User: The target is an HPt domain-containing protein.

Target sequence: MDLTGNNAGGHNVSKVESNVDFDELLERVGGDAEFLQELFDIFLEDSVNLLSEIKENIASGDNEALQRTAHKLKGSISNFVPTGPVFDAAKSLEFMGRENELDAADTGYQQLTEHLTDLHSTIKQYGDNLA

Starting minibinder: SEFLRELIRIGLRQKSNPVIMLPIFRRLALIALYAGGEEASKARKFRHFMYLSVERARAQDEEERRNQ

In silico complex, binder last:
């Protein structure tokens, strides 16, 4: 790596990633960082399960199940990131399920997975920095 | 406890659904009153966390309506 820090791709790409306001979240739990980590652990585990269910809903063509599962994931995300690309990706899949418009659902799932993975990494880094 | 963990999971998923959240708030209040110290403390903190999350969503909706 040269002295200028050749990081051209990583920093610019992250501009559309989820921005988590950890200070605000910490205030909402009364400054209890350990409890905030417990909430994050529950969310991380549950969002993996909900994402897997979304994939199954799409594969089976079950648009009503897709709507319900995407709604749950959107709700869970909104406790931590109430706006932004991960929230919008979940909302888009909920809409596709509601309208029974599954032609774009595979692409929507890929976008949700990308943004949720970024959110997971951000949350895990916060936890690692507290250790 | 696994029961509190499950209440948290459901609450996070369903924060905008009062049919589901009202019983959850009642259960959290009972845990806060009758459980041992750490579990009672977590129930109080989660109840407050969810209350603030719901209030912020409501305030944003009202602000958007006023600005239209």
């Amino acid at each position: 790596m040269d002295l200028t820090g050749n990081n051209a791709g990583g920093h610019n790409v992250s501009k559309v990633e989820s921005n988590v306001d950890f200070d605000e979240l910490l205030e909402r739990v009364g400054g209890d960082a350990e409890f905030l980590q417990e909430l994050f652990d529950i969310f991380l585990e549950d969002s993996v399960n909900l994402l897997s269910e979304i994939k199954e809903n799409i594969a089976s063509g079950d648009n009503e199940a897709l709507q319900r599962t995407a709604h749950k994931l959107k709700g869970s995300i909104s406790n931590f990131v109430p706006t932004g690309p991960v929230f919008d990706a979940a909302k888009s899949l909920e809409f596709m399920g509601r309208e029974n418009e599954l032609d774009a659902a595979d692409t929507g799932y890929q976008q949700l997975t990308e943004h949720l993975t970024d959110l997971h990494s951000t949350i895990k880094q916060y936890g690692d920095n507290l250790a | 406890s696994e029961f509190l963990r499950e209440l948290i999971r459901i609450g996070l998923r369903q924060k905008s659904n009062p049919v589901i959240m009202l019983p959850i708030f009642r259960r959290l209040a009972l845990i806060a009153l009758y459980a041992g110290g750490e579990e009672a403390s977590k129930a109080r903190k989660f109840r407050h966390f969810m209350y603030l999350s719901v209030e912020r969503a409501r305030a944003q909706d009202e602000e958007e309506r006023r600005n239209q």

Advisor: All the structures and outcomes discussed here are computed predictions, and none has been measured.

User: In round 1, would L12V help or hurt the binder's interaction with the target?

Advisor: It is predicted to hurt badly, so the starting design remains the template. L12, in the binder's first helix, rests against target N79 and F80 while its backbone hydrogen-bonds to target S76 and N79. Valine touches S76 and keeps the bond to N79, but loses the S76 bond and the packing against N79 and F80. Binder R9 also slips off target I42. The shorter, branched side chain probably cannot fill this site.

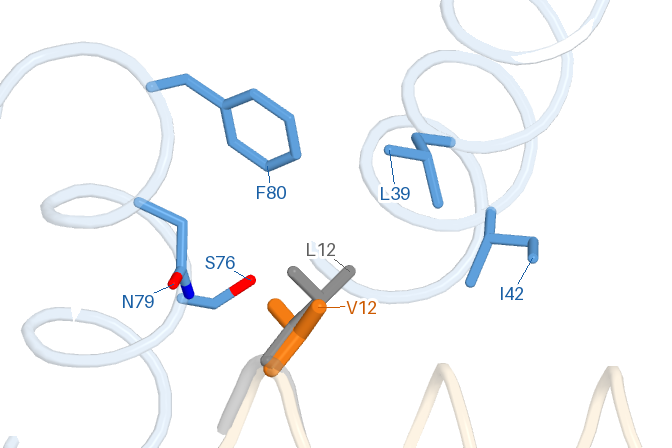
L12V near target S76, N79 and F80, with the old side chain gray, the new one orange and target residues blue. Dashes in these pictures mark polar contacts in a single prediction; the text follows the consensus of the predictions, so the two can differ.

User: Is K45N an upgrade in round 2?

Advisor: No, more of a predicted sidegrade, and it is not kept. K45, in the binder's third helix, forms a salt bridge with target D32 and lies against F35. Asparagine keeps the F35 contact and trades the bridge for a hydrogen bond to the backbone of target V29, which may compensate.

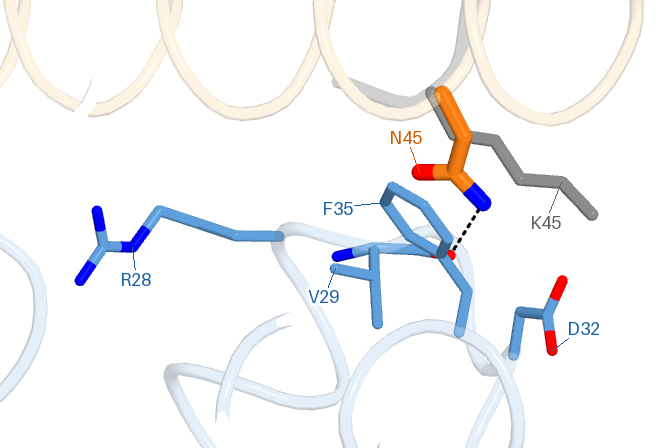
K45N beside target V29, D32 and F35.

User: For round 3, evaluate the effect of I8V+R13N on affinity.

Advisor: Predicted affinity decreases, so the template stands. In the first helix, binder I8 spans a hydrophobic patch of target F35, L39 and I42, whereas valine reaches only I42. Asparagine at 13 replaces a salt bridge to target D46 with a hydrogen bond and loses target L50. Binder F49 gains a backbone hydrogen bond to target R28. Poorer coverage of the patch is a plausible cause, but neither mutation is tested alone.

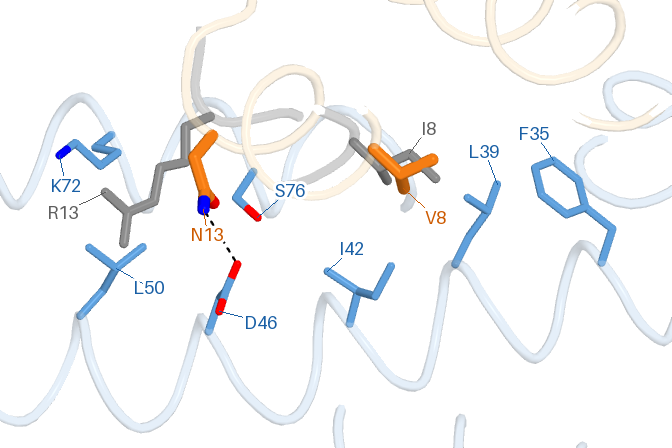
I8V+R13N with target F35, L39, I42, D46, L50 and K72.

User: In round 4, does R13M favour binding or disfavour it?

Advisor: Neither, the predictions suggest, and R13 stays. Methionine touches target D46 and L50, giving up the salt bridge but also removing a positive charge beside target K72. Those effects may cancel, alongside small contact shifts elsewhere.

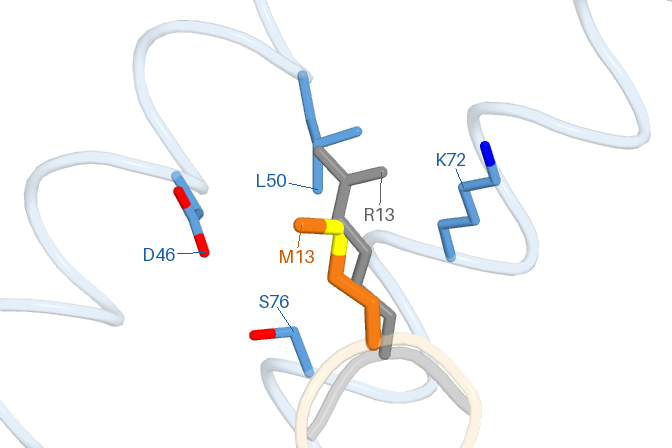
R13M among target D46, L50 and K72.

User: Where does round 5's L12M variant land relative to the template?

Advisor: On par in the predictions, so leucine is retained. Methionine preserves the backbone bonds to target S76 and N79 and the packing against N79 and F80, and also reaches target I42 and F43. Taken with valine, this suggests that the position needs enough length to reach F80, while further contacts add little.

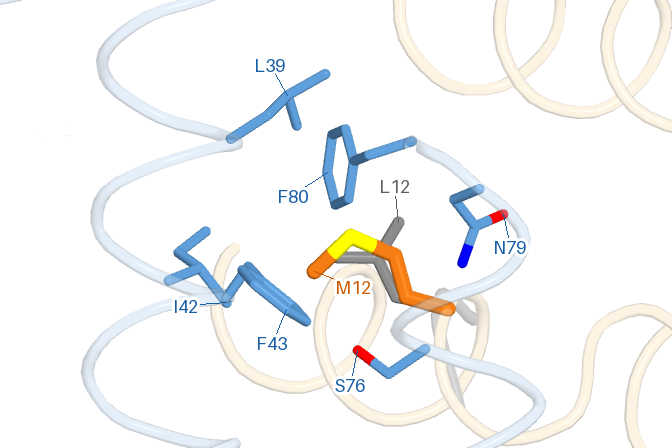
L12M with target I42, F43, S76, N79 and F80.

User: How would K15Q+M50K change engagement with the target in round 6?

Advisor: It greatly weakens predicted engagement and is dropped. In the template, the binder's loop residue K15 lies against target S78 and N79, and M50 in its third helix just grazes N79. The variant cannot be placed reliably on the target, so its contacts are unknown. A charge at 50 might disturb the interface or the binder's own fold, but neither mutation can be singled out.

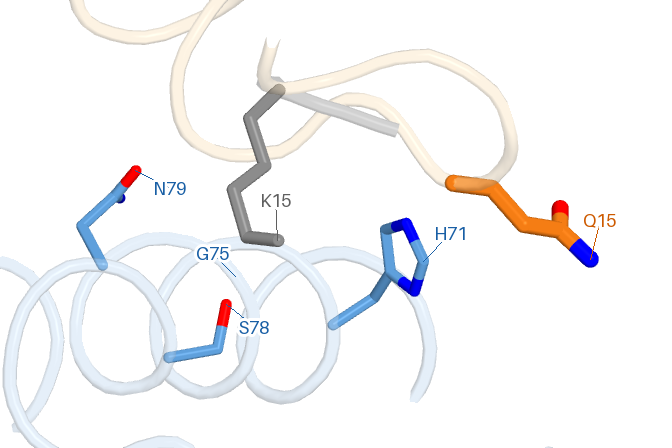
K15Q, with the variant laid onto the template's pose, near target G75, S78 and N79.

User: Would R5D+K15T help or hurt in round 7?

Advisor: Neither, really, as modelled, and the pair is not kept. Aspartate at 5, in the first helix, still touches target I42, but loses arginine's salt bridge to target E45 and sits near the like-charged E38. Threonine at 15 replaces lysine's packing with a hydrogen bond to target N79, and binder R56 picks up target P82. Gains may offset losses here.

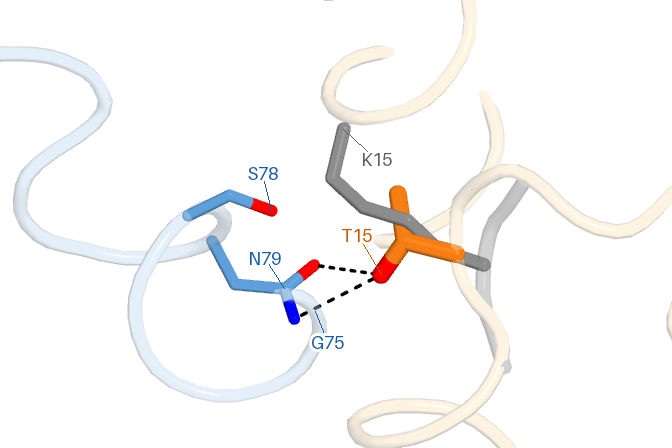
K15T beside target G75, S78 and N79.

User: Is round 8's F46I+S53D an upgrade?

Advisor: No, a large predicted downgrade, so the template holds. Both positions are in the third helix. Binder F46 covers target F35 and L39, while isoleucine reaches only F35. Aspartate at 53 trades serine's hydrogen bond with target N79 for a salt bridge with target R28. Binder I8 also loses target F35, and binder F49 loses target L25 and N79. The hydrophobic centre seems to loosen more than a new bridge can repay, though either mutation could be responsible.

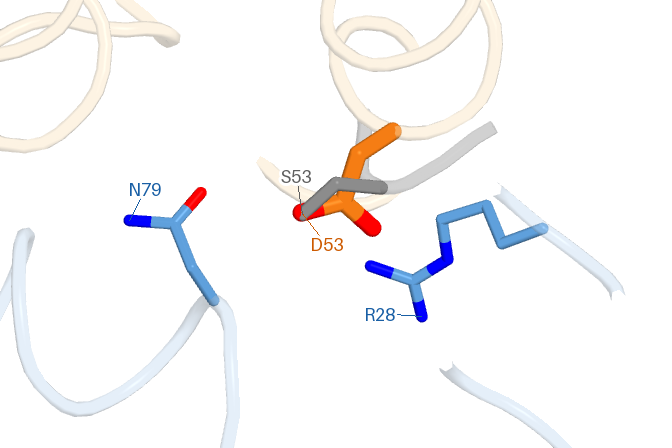
S53D with target R28 and N79.

User: For round 9, evaluate the effect of R13E+L52V on affinity.

Advisor: Predicted affinity increases, and this variant becomes the template. Glutamate at 13 keeps contact with target L50 and K72 and removes the like-charge pairing with K72, but now sits against the acidic target D46 without a salt bridge. Valine at 52, in the third helix, leans on target R28 as leucine does, and binder F49 loses target V29. These contacts do not readily explain the gain or show which mutation brings it.

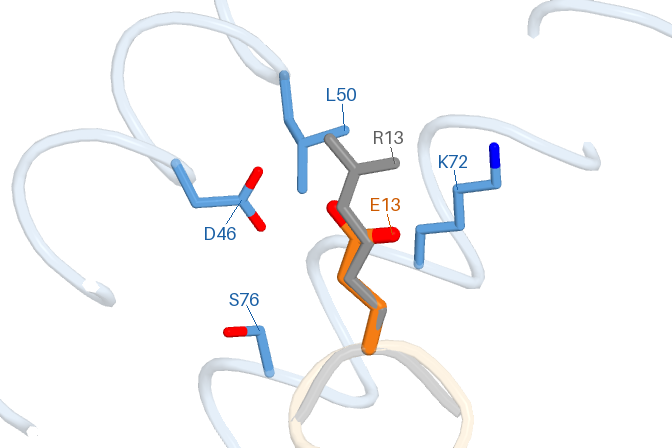
R13E among target D46, L50 and K72.

User: In round 10, does K15P favour binding or disfavour it?

Advisor: It favours predicted binding and joins R13E+L52V in the template. Lysine's hydrogen bond to target S78 gives way to proline resting against target G75. Farther off, binder S53 gains a hydrogen bond to target R28, and binder Q60 bonds to the backbone of target P82 and touches F87, while binder R56 loses its packing against target E24. Proline restricts the backbone, so it may hold the loop in a shape that seats the third helix better.

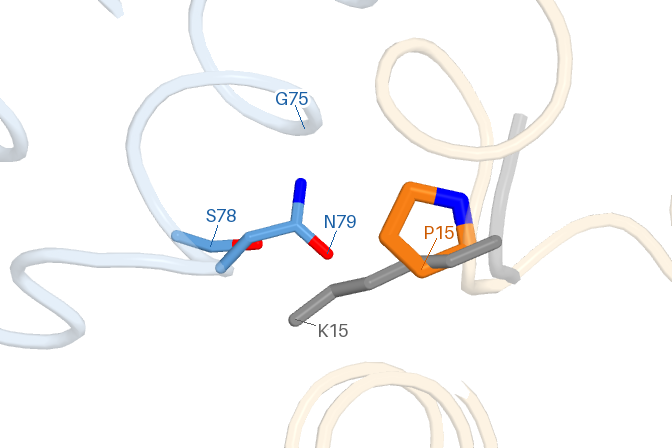
K15P beside target G75, S78 and N79.

User: Where does round 11's L30N variant land relative to the template?

Advisor: Level with it, by prediction, and it is not adopted. Position 30 is in the binder's second helix, where neither leucine nor asparagine makes lasting contact with the target.

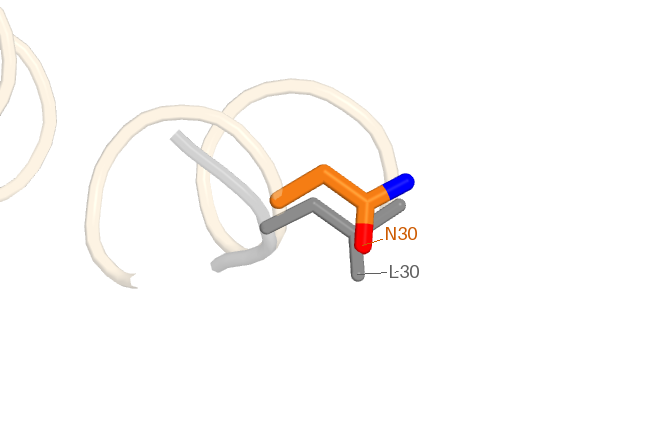
L30N, with no target residue close enough to draw.

User: How would E39V change engagement in round 12?

Advisor: It leaves modelled engagement unchanged, so E39 stays. Neither side chain at this third-helix position consistently meets the target, which probably explains why losing the charge matters so little.

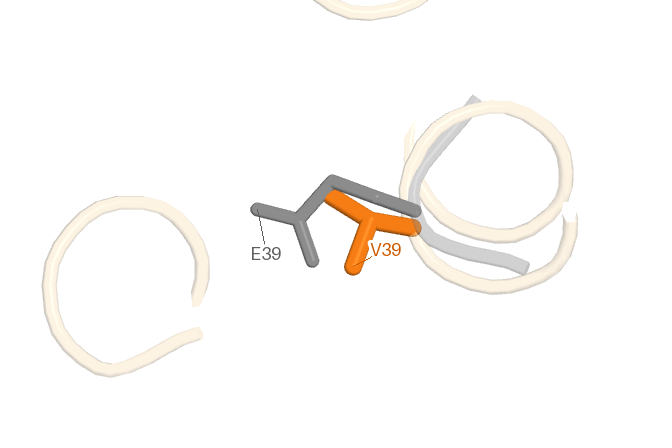
E39V, with no target residue near enough to show.

User: Would E13R help or hurt in round 13?

Advisor: Neither, according to the predictions, and E13 remains. Restoring arginine recovers the salt bridge to target D46 along with the like-charge pairing with target K72, and both side chains touch target L50. Between an acid and a base, either charge seems a compromise. This hints that L52V matters in round 9, but the template now also has P15, so the comparison is indirect.

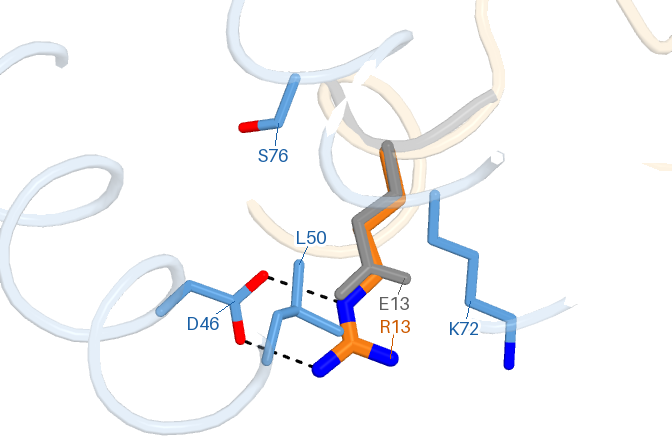
E13R among target D46, L50 and K72.

User: Is S16D+H48Y an upgrade in round 14?

Advisor: No, it is computed to be a sidegrade and is left out. In the binder's loop, aspartate turns serine's glancing contact with target H71 into a hydrogen bond. In the third helix, tyrosine lies against target R28 as histidine does. Meanwhile binder Q60 loses its bond to target P82, and binder E64 loses its bridge to target K74 and its packing against K91, possibly cancelling the gain.

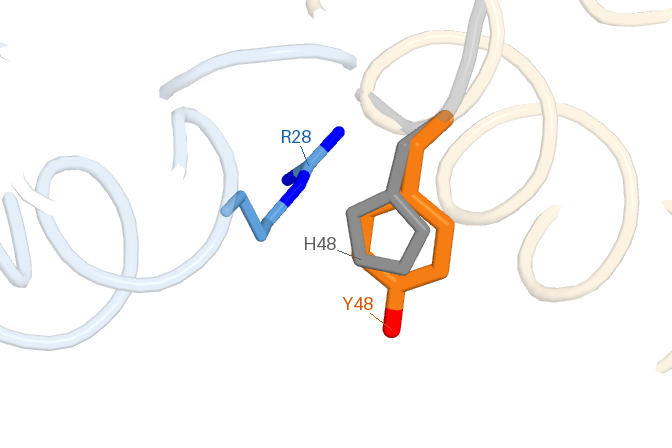
H48Y beside target R28.

User: For round 15, evaluate the effect of K45S on affinity.

Advisor: There is no discernible effect on predicted affinity, and K45 stays. Serine loses the salt bridge to target D32 but still touches F35, while binder K42 gains packing against target E38. As with K45N, the D32 bridge appears dispensable.

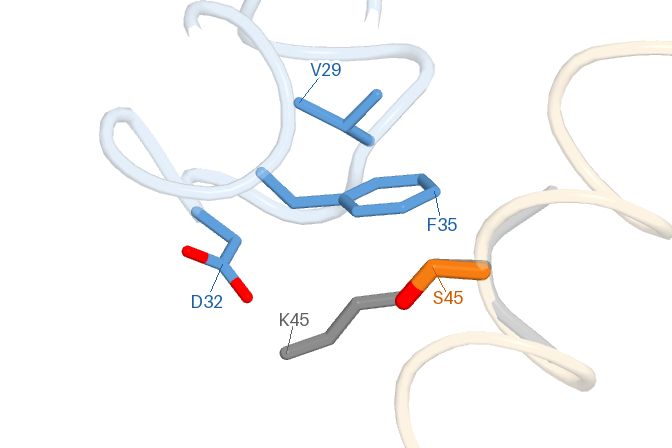
K45S near target V29, D32 and F35.

User: In round 16, does Q68E favour binding or disfavour it?

Advisor: Neither, it seems from the predictions, so the template is unchanged. The binder's terminal Q68 only brushes target R98, and glutamate forms a salt bridge with it. A bridge at a chain end, probably mobile and exposed to water, may be worth little.

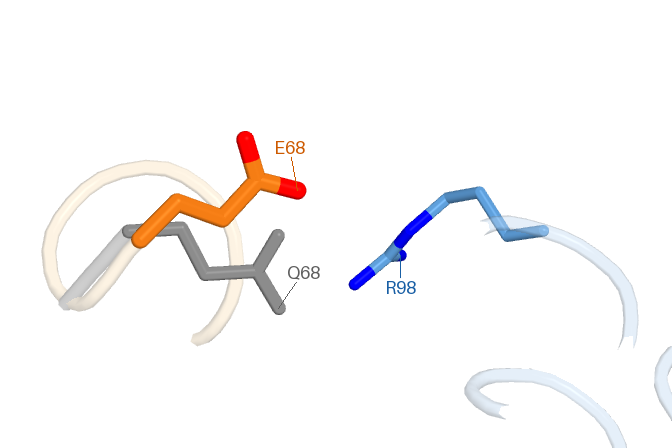
Q68E beside target R98.

User: Where does round 17's E13R+L22R variant land relative to the template?

Advisor: On par, as computed, and neither mutation is kept. Arginine at 13 again exchanges a like charge beside target D46 for a salt bridge, at the price of a like charge beside target K72. Binder position 22, in the second helix, has no persistent target contact as either leucine or arginine.

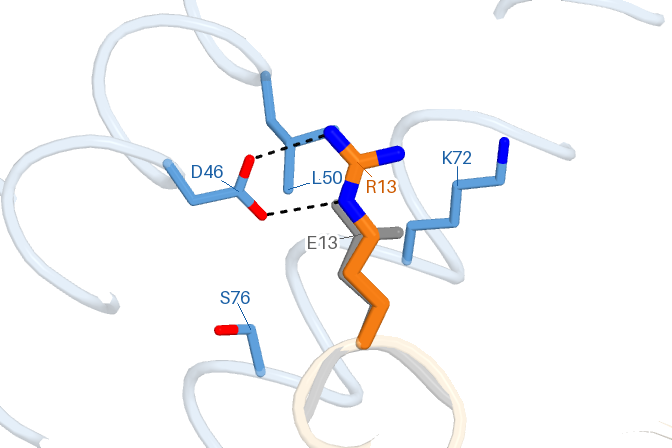
E13R with target D46, L50, K72 and S76.

User: Which design comes out best overall?

Advisor: The template carrying R13E+K15P+L52V, which is predicted to bind far better than the starting design and has a confidently modelled interface.

Final sequence: SEFLRELIRIGLEQPSNPVIMLPIFRRLALIALYAGGEEASKARKFRHFMYVSVERARAQDEEERRNQ

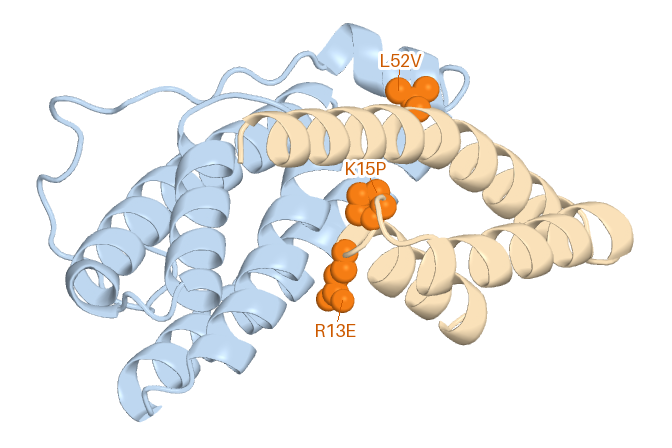
The whole final complex, with the target pale blue, the binder pale orange and the side chains of R13E+K15P+L52V as orange spheres.

User: What does this target want from a binder?

Advisor: The predictions favour substantial hydrophobic side chains on the first and third helices. Binder I8 and F46 cover the target patch around F35 and L39, binder F49 reaches target L25, L39 and F80, and leucine or methionine at 12 meets target N79 and F80 while keeping its backbone bonds. They also favour proline at loop position 15, against target G75.

Around that centre, the best model has binder S53 hydrogen-bonding to target R28 and N79, binder V52 against target R28, and binder Q60 and E64 extending to target P82 and K74. Binder R9, K42 and R56 pair with target acids, though their value is untested. Position 13 accepts glutamate, arginine or methionine, position 45 tolerates small polar residues, and the mutations tried at 22, 30, 39 and 68 bring no predicted gain.

The predictions argue against valine at 12 and against the pairs I8V+R13N, F46I+S53D and K15Q+M50K. Overall, they favour preserving hydrophobic coverage over adding salt bridges at the edge.